Researcher: The target is the ribosome hibernation promoting factor from Planctomycetota: MNSPMKINTIARHVELTQTIEEYVMKKAERLPRYFDRIESIEIIIDKSHHDFEIEVISYIEHGDPIVARSESQDMYACIDQCMDRAVRQLSDHKSRLQDRKHNTGS

The starting binder is this nanobody: QVQLQESGGGLVQAGGSLRLSCAASGYDISNRLVGWYRQAPGKEREFVAAINRVGNTKYADSVKGRFTISRDNAKNTVYLQMNSLKPEDTAVYYCAALSGSYDSGFYWGQGTQVTVSS

Modelled complex:
Amino acid sequence: MNSPMKINTIARHVELTQTIEEYVMKKAERLPRYFDRIESIEIIIDKSHHDFEIEVISYIEHGDPIVARSESQDMYACIDQCMDRAVRQLSDHKSRLQDRKHNTGS
Amino acid sequence: QVQLQESGGGLVQAGGSLRLSCAASGYDISNRLVGWYRQAPGKEREFVAAINRVGNTKYADSVKGRFTISRDNAKNTVYLQMNSLKPEDTAVYYCAALSGSYDSGFYWGQGTQVTVSS
Repeated sequence: MNSPMKINTIARHVELTQTIEEYVMKKAERLPRYFDRIESIEIIIDKSHHDFEIEVISYIEHGDPIVARSESQDMYACIDQCMDRAVRQLSDHKSRLQDRKHNTGS
Repeated sequence: QVQLQESGGGLVQAGGSLRLSCAASGYDISNRLVGWYRQAPGKEREFVAAINRVGNTKYADSVKGRFTISRDNAKNTVYLQMNSLKPEDTAVYYCAALSGSYDSGFYWGQGTQVTVSS
């Protein structure tokens, strides 16, 4: 796939350091490895009381957006958990679209 | 009890306009990802437009420049303004709002029919 993919990160009620922004971008850039028809990714990072909240929205071609969410008091843990969930959801979506076992060994 | 109710569908001539409304009850959608989806007969449901919790919007390429999604938080309602309608826009249009739980996904409305005659 040679089409550019837009990744946009938005922060509310929290300021992201450059280090955190780069960490988020690095993780998000890996998402197409798990499903390659992502048109764009939006990442929303918010803080409520003592918890960080992260929402990763993968807008895909010809389907519903795939949305992962996480909460944690630890910013890096929150990012990691949310990205892991996004990976699993994208991988599951890819599997649903493919005949993953059909004709293997038949 | 959560309900999403779409309205504003109907029959319109090509080039015309319609405004769809999605009113939520039993659930506050003001801080949620809310989207419009459509399904034509014999086709899979496809994404049309979304407005996220911070008000940023995303559109399918097929509707970009013609459709506008907006939100009125005071009315707990999301709109889809559809201009320059084409026969290809004919479908049942569904509203969906992101649920409050990680595993619930989306609440869905029952849909409203939009038919665009040539």

Modeller: All structures and binding changes here are computed predictions, not measurements.

Researcher: The first mutant is Ala50Lys, numbering sequentially along the nanobody. Ala50, in CDR2, only grazes target Tyr59. True or false: the change weakens predicted binding.

Modeller: True, by a large margin, so the starting design remains the incumbent. The model cannot place this mutant reliably. A long, charged side chain probably has no room where a methyl group sat.

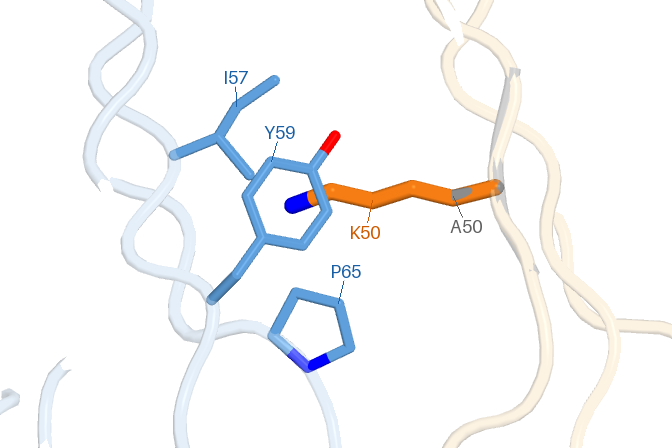
Ala50Lys laid onto the earlier design's pose, with the old side chain gray, the new one orange and target Ile57, Tyr59 and Pro65 blue. Dashes in these pictures mark polar contacts in a single prediction; the description keeps to bonds found in a majority of the models.

Researcher: In CDR2, Arg53 forms salt bridges with target Asp46 and Glu53, rests on Ile44 and lies near the like-charged Arg12. Does Arg53Tyr bind more tightly or more loosely than the incumbent?

Modeller: Far more loosely, the model predicts, and the pose becomes uncertain. Tyrosine cannot form salt bridges, so those two target acids likely need a positive partner.

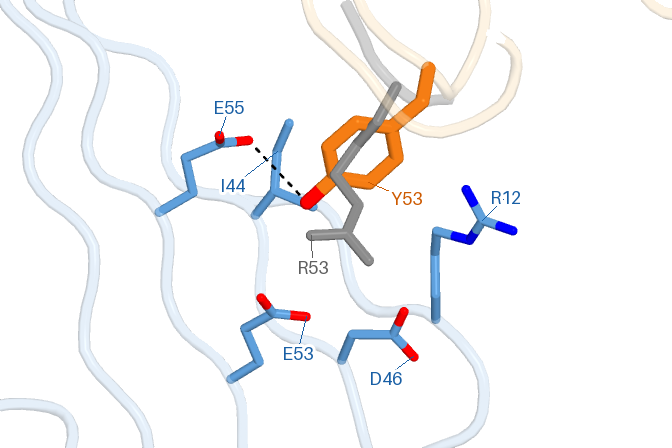
Arg53Tyr with target Arg12, Ile44, Asp46, Glu53 and Glu55.

Researcher: Asn52 in CDR2 hydrogen-bonds to target Glu42 and touches Ile44, while Tyr102 in CDR3 lies against target Arg69 and Ser70. Is Asn52Arg+Tyr102Arg an improvement?

Modeller: No, a large predicted step backward, with no dependable pose. Arginine may crowd position 52 or be repelled by target Arg69 at position 102, but the pair cannot be separated.

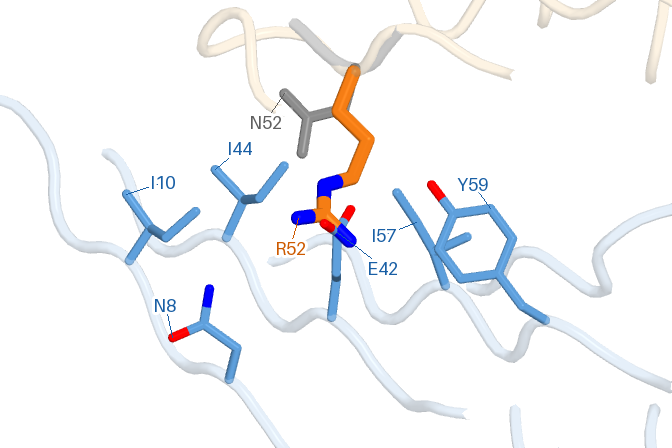
Asn52Arg laid onto the earlier design's pose, with target Asn8, Ile10, Glu42, Ile44, Ile57 and Tyr59.

Researcher: Val54 in CDR2 sits against target Ile10 and Arg12, and the binder's Tyr102 against target Arg69 and Ser70. True or false: Val54Ile+Tyr102Gln makes a stronger binder.

Modeller: False, it is predicted to be weaker. Ile54 keeps valine's partners, while Gln102 merely brushes target Arg69 and Arg85. Losing the ring's broad surface could be the cost, though the extra bulk at 54 may also matter.

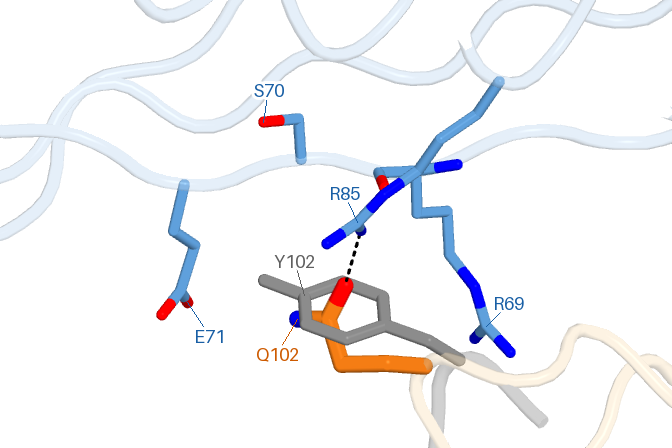
Tyr102Gln with target Arg69, Ser70, Glu71 and Arg85.

Researcher: Lys58 in CDR2 hydrogen-bonds to target Ser40 and leans on Tyr59. Is Lys58Arg tighter or looser?

Modeller: Looser, in the prediction. Arginine keeps both contacts and adds a salt bridge to target Glu39, while target Pro65 trades the binder's Tyr37 for Leu33. These contacts do not explain the loss.

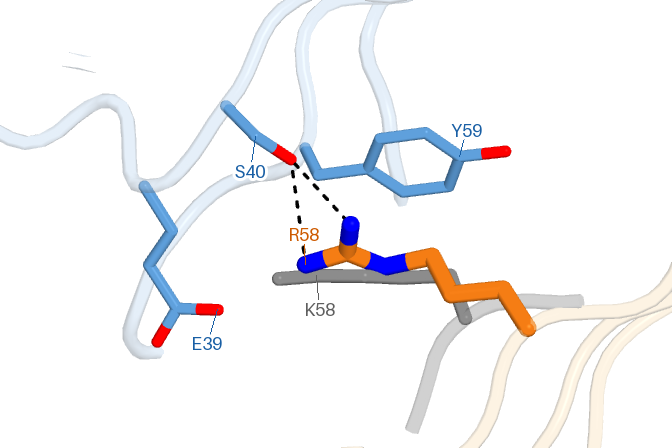
Lys58Arg with target Glu39, Ser40 and Tyr59.

Researcher: Arg32 in CDR1 sits close to a like charge, target Arg69. Does Arg32Pro improve on the incumbent?

Modeller: No, predicted binding falls, and the docking is unreliable. Proline removes the apparent repulsion, but it also restricts the backbone and may distort the loop.

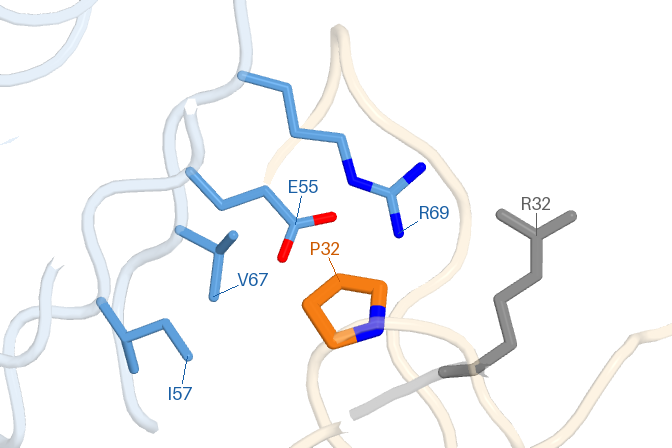
Arg32Pro with target Glu55, Ile57, Val67 and Arg69.

Researcher: Back to the binder's Arg53, which pairs with target Asp46 and Glu53 beside Ile44 and Arg12. True or false: Arg53Lys makes a weaker binder.

Modeller: False, it is predicted to be stronger and becomes the incumbent. Lysine stays against target Ile44, near Arg12, and keeps the Asp46 bridge, though not the one to Glu53. Unlike tyrosine, it preserves the charge. Its slimmer tip may fit better, but the contacts alone do not account for the gain.

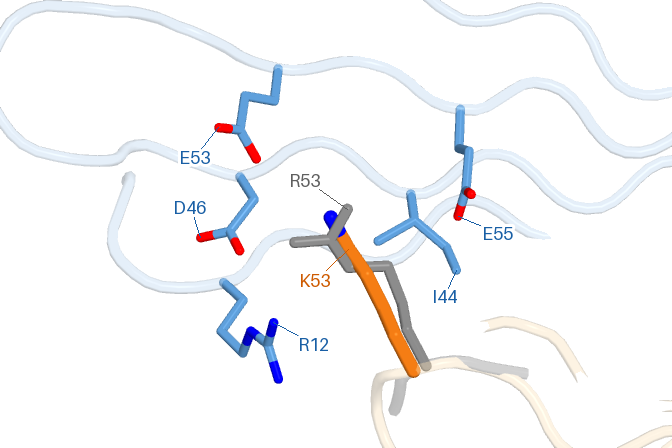
Arg53Lys with target Arg12, Ile44, Asp46, Glu53 and Glu55.

Researcher: The binder's Asn52 still meets target Glu42 and Ile44, and Ser101 in CDR3 has a backbone hydrogen bond with target Arg69. Does Asn52Phe+Ser101Tyr bind more tightly or more loosely?

Modeller: Much more loosely, by prediction, and no trustworthy pose emerges. Either ring could be too large, although this is the second losing mutant with a bulky residue at 52.

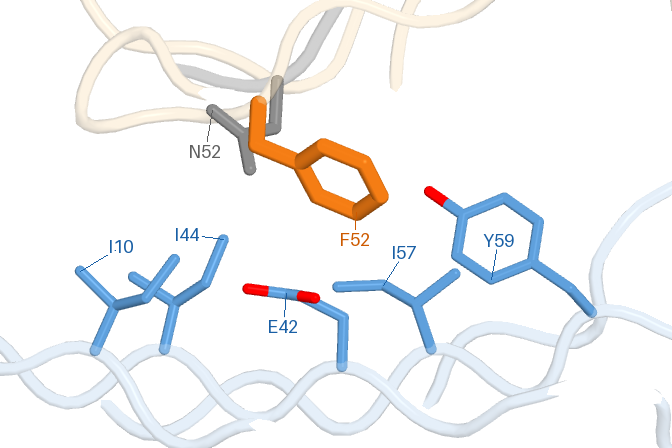
Asn52Phe with target Ile10, Glu42, Ile44, Ile57 and Tyr59.

Researcher: Gly100 in CDR3 makes only glancing contact with target Arg69. Is Gly100Asp an improvement?

Modeller: No, the two are predicted to be roughly equal, so the incumbent stays. The binder's Tyr102 picks up contact with target Arg69, but the aspartate hardly reaches that arginine. Without a salt bridge, the added charge seems to offer little.

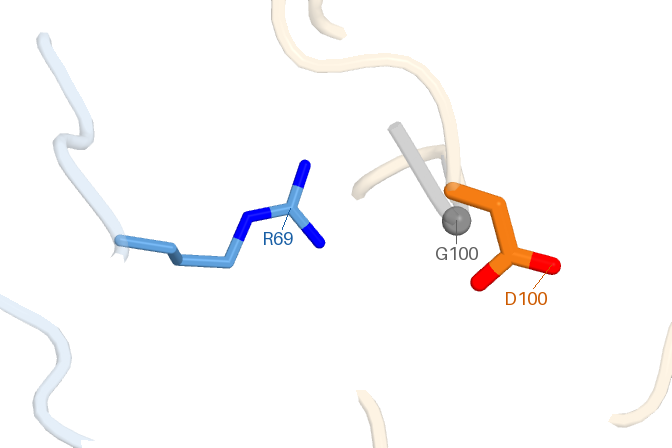
Gly100Asp with target Arg69.

Researcher: Next is Asn52Thr+Ser104Asn. Asn52 contacts target Glu42 and Ile44, while Ser104 in CDR3 touches target Val67 and hydrogen-bonds to its backbone. True or false: the pair strengthens binding.

Modeller: True, the predicted gain is large, and both changes join the incumbent. Thr52 keeps target Ile44 but releases Glu42, which now hydrogen-bonds to the binder's Asn56. Asn104 retains the backbone bond. The binder's Val54 also reaches target Ile44, and its Asn31 bonds to target Arg12. Compact threonine may let CDR2 settle better, but neither change can be credited alone.

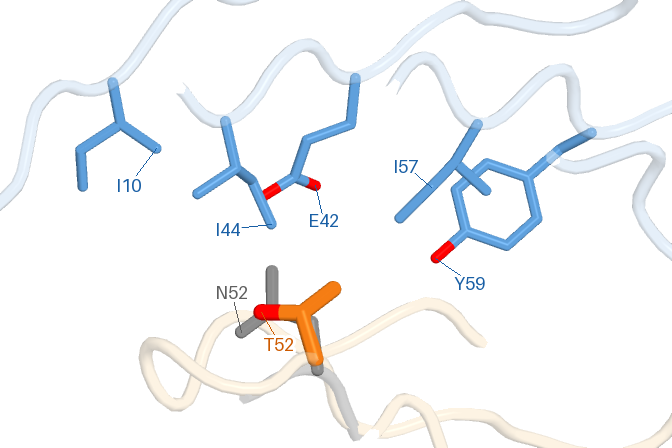
Asn52Thr with target Ile10, Glu42, Ile44, Ile57 and Tyr59.

Researcher: Ser99 in CDR3 has a backbone hydrogen bond with target Arg69. Is Ser99Ile tighter or looser than the incumbent?

Modeller: Far looser, the model says. The bond disappears, leaving only a faint contact, and the binder's Phe47 loses target Tyr59. A branched side chain may reshape the loop, so even a backbone bond can depend on the residue.

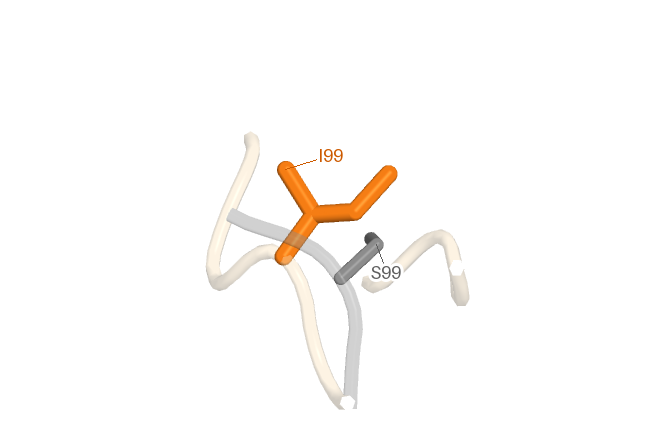
Ser99Ile, with no target residue close enough to be drawn.

Researcher: Leu33 in CDR1 rests on target Ile57. The binder's Tyr102 now touches target Arg69 and hydrogen-bonds to Glu71. Does Leu33Pro+Tyr102Leu improve matters?

Modeller: No, predicted binding drops sharply, and the placement is doubtful. Proline could disturb CDR1 and shrink its hydrophobic contact, while leucine lacks tyrosine's hydroxyl. Either might be responsible.

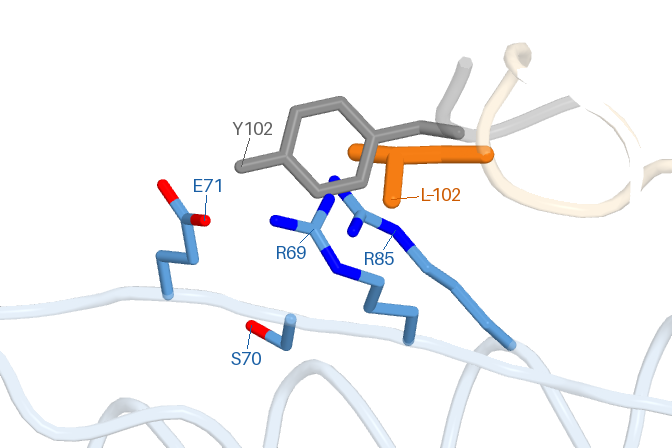
Tyr102Leu with target Arg69, Ser70, Glu71 and Arg85.

Researcher: The binder's Val54 now nestles among target Ile10, Arg12 and Ile44. True or false: Val54Leu makes a weaker binder.

Modeller: True, it is predicted to be much weaker. Leucine adds target Ala11, and the binder's Asn56 and Lys58 gain target Ile10 and Ser40, respectively. However, its Asn31 loses target Arg12, and framework Tyr37 and Phe47 lose target Asp64 and Pro65. The larger side chain may shift the whole binder, which also fits the loss in the Ile54 mutant.

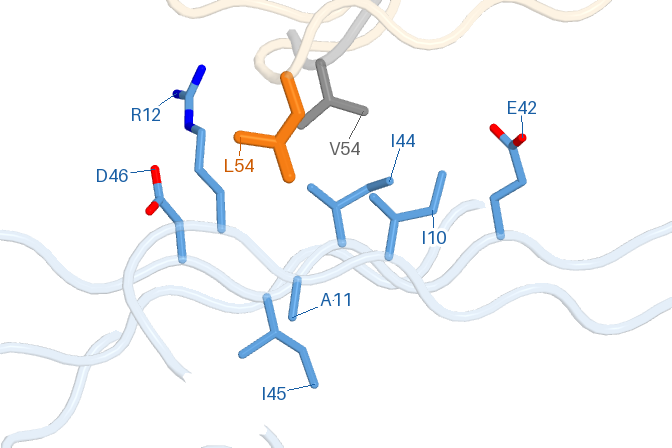
Val54Leu with target Ile10, Ala11, Arg12, Glu42, Ile44, Ile45 and Asp46.

Researcher: The binder's Arg32 remains near target Arg69, and Asn56 in CDR2 touches and hydrogen-bonds to target Glu42. Does Arg32Leu+Asn56His bind more tightly or more loosely?

Modeller: Far more loosely, in the model. Leu32 scarcely meets target Arg69, while His56 keeps the Glu42 bond and adds target Ile10. The contacts give no clear reason, and either change could be at fault.

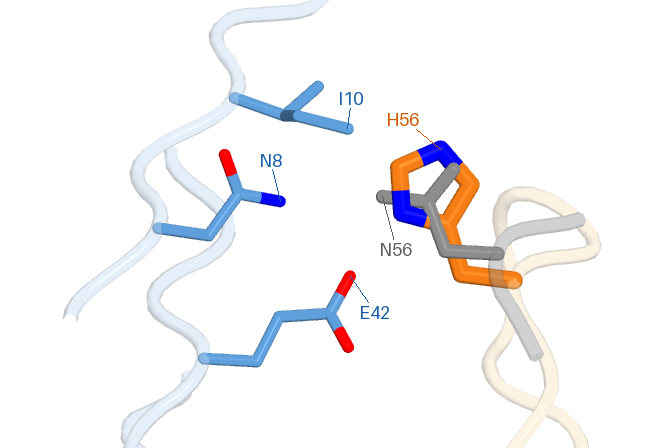
Asn56His with target Asn8, Ile10 and Glu42.

Researcher: Now Arg32Glu+Lys58Ile. Arg32 faces target Arg69, and Lys58 currently bridges to target Glu39 while leaning on Tyr59. Is this an improvement?

Modeller: No, a large predicted setback. Glu32 forms a salt bridge with target Arg69 but approaches the like-charged Glu55. Ile58 keeps target Tyr59 and forfeits the Glu39 bridge, and the binder's Phe47 loses Tyr59. The acid may swap one repulsion for another, though the lost lysine could equally explain the result.

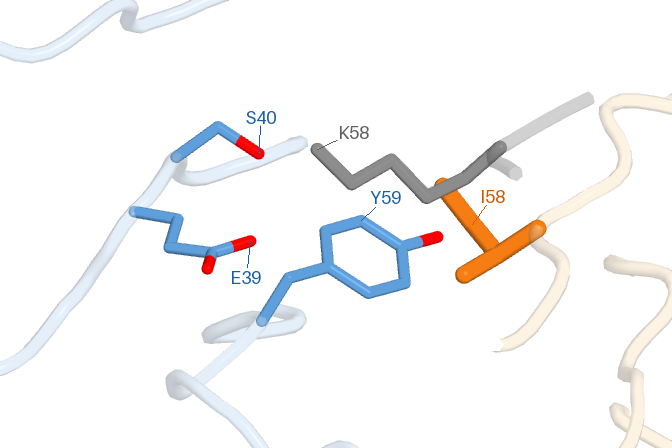
Lys58Ile with target Glu39, Ser40 and Tyr59.

Researcher: The binder's Leu33 lies against target Ile57. True or false: Leu33Phe weakens binding.

Modeller: False, predicted binding strengthens, making this the incumbent. The ring spans target Ile57, Pro65 and Val67. The binder's Thr52 gains target Ile57, Phe106 gains Val67, and Asn104 bonds to the target's Arg69 backbone. Fuller coverage of this hydrophobic patch probably outweighs the framework's lost contacts, Tyr37 with target Pro65 and Phe47 with target Tyr59.

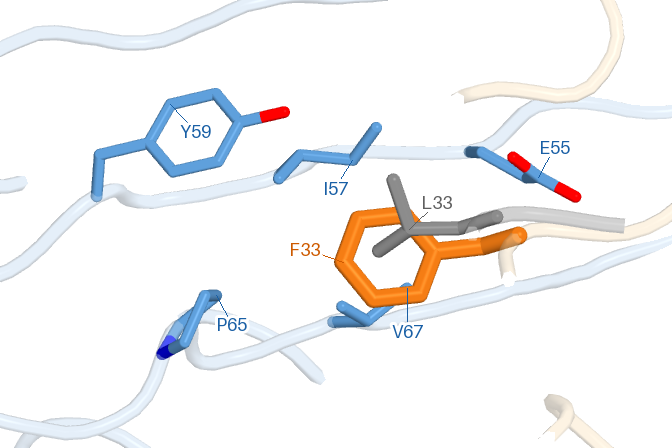
Leu33Phe with target Glu55, Ile57, Tyr59, Pro65 and Val67.

Researcher: Which design comes out best overall?

Modeller: The one carrying Leu33Phe+Asn52Thr+Arg53Lys+Ser104Asn. It is predicted to bind far better than the start, with a confidently modelled interface: QVQLQESGGGLVQAGGSLRLSCAASGYDISNRFVGWYRQAPGKEREFVAAITKVGNTKYADSVKGRFTISRDNAKNTVYLQMNSLKPEDTAVYYCAALSGSYDNGFYWGQGTQVTVSS

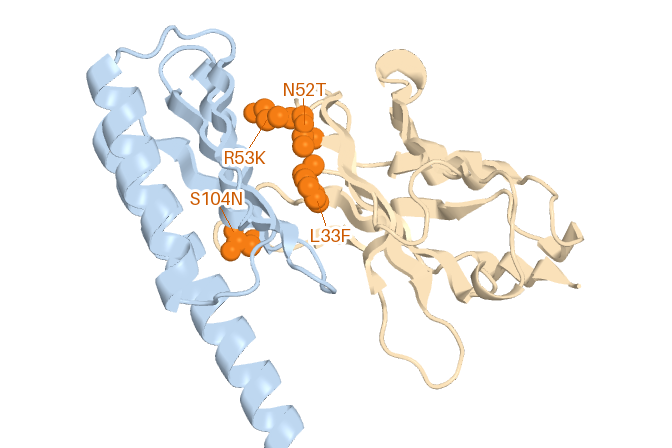
The whole final complex, with the target pale blue, the binder pale orange and the side chains that differ from the start as orange spheres.

Researcher: What does this target want from a binder?

Modeller: The predictions favor close hydrophobic coverage of its strands, supported by matched charges. The binder's Phe33 covers target Ile57, Pro65 and Val67, with Leu98 and Phe106 also on Val67. Around target Ile10 and Ile44, compact residues do best: valine at binder position 54 and, with Asn104 as its companion change, threonine at 52. Lysine is preferred to arginine at binder positions 53 and 58, facing target Asp46 and Glu53 at the former and Glu39 at the latter.

Hydrogen bonds link the binder's Asn31 to target Arg12, Asn56 to target Glu42, and CDR3 to target Arg69. In the framework, Arg45 pairs with target Asp64 and Glu44 with target Arg100.

The predictions argue against lysine at binder position 50, losing the charge at 53, enlarging Val54, isoleucine at 99 and proline in CDR1. They also favor keeping the binder's Arg32 and Tyr102 and avoiding bulk at 52, although that evidence comes mostly from paired changes.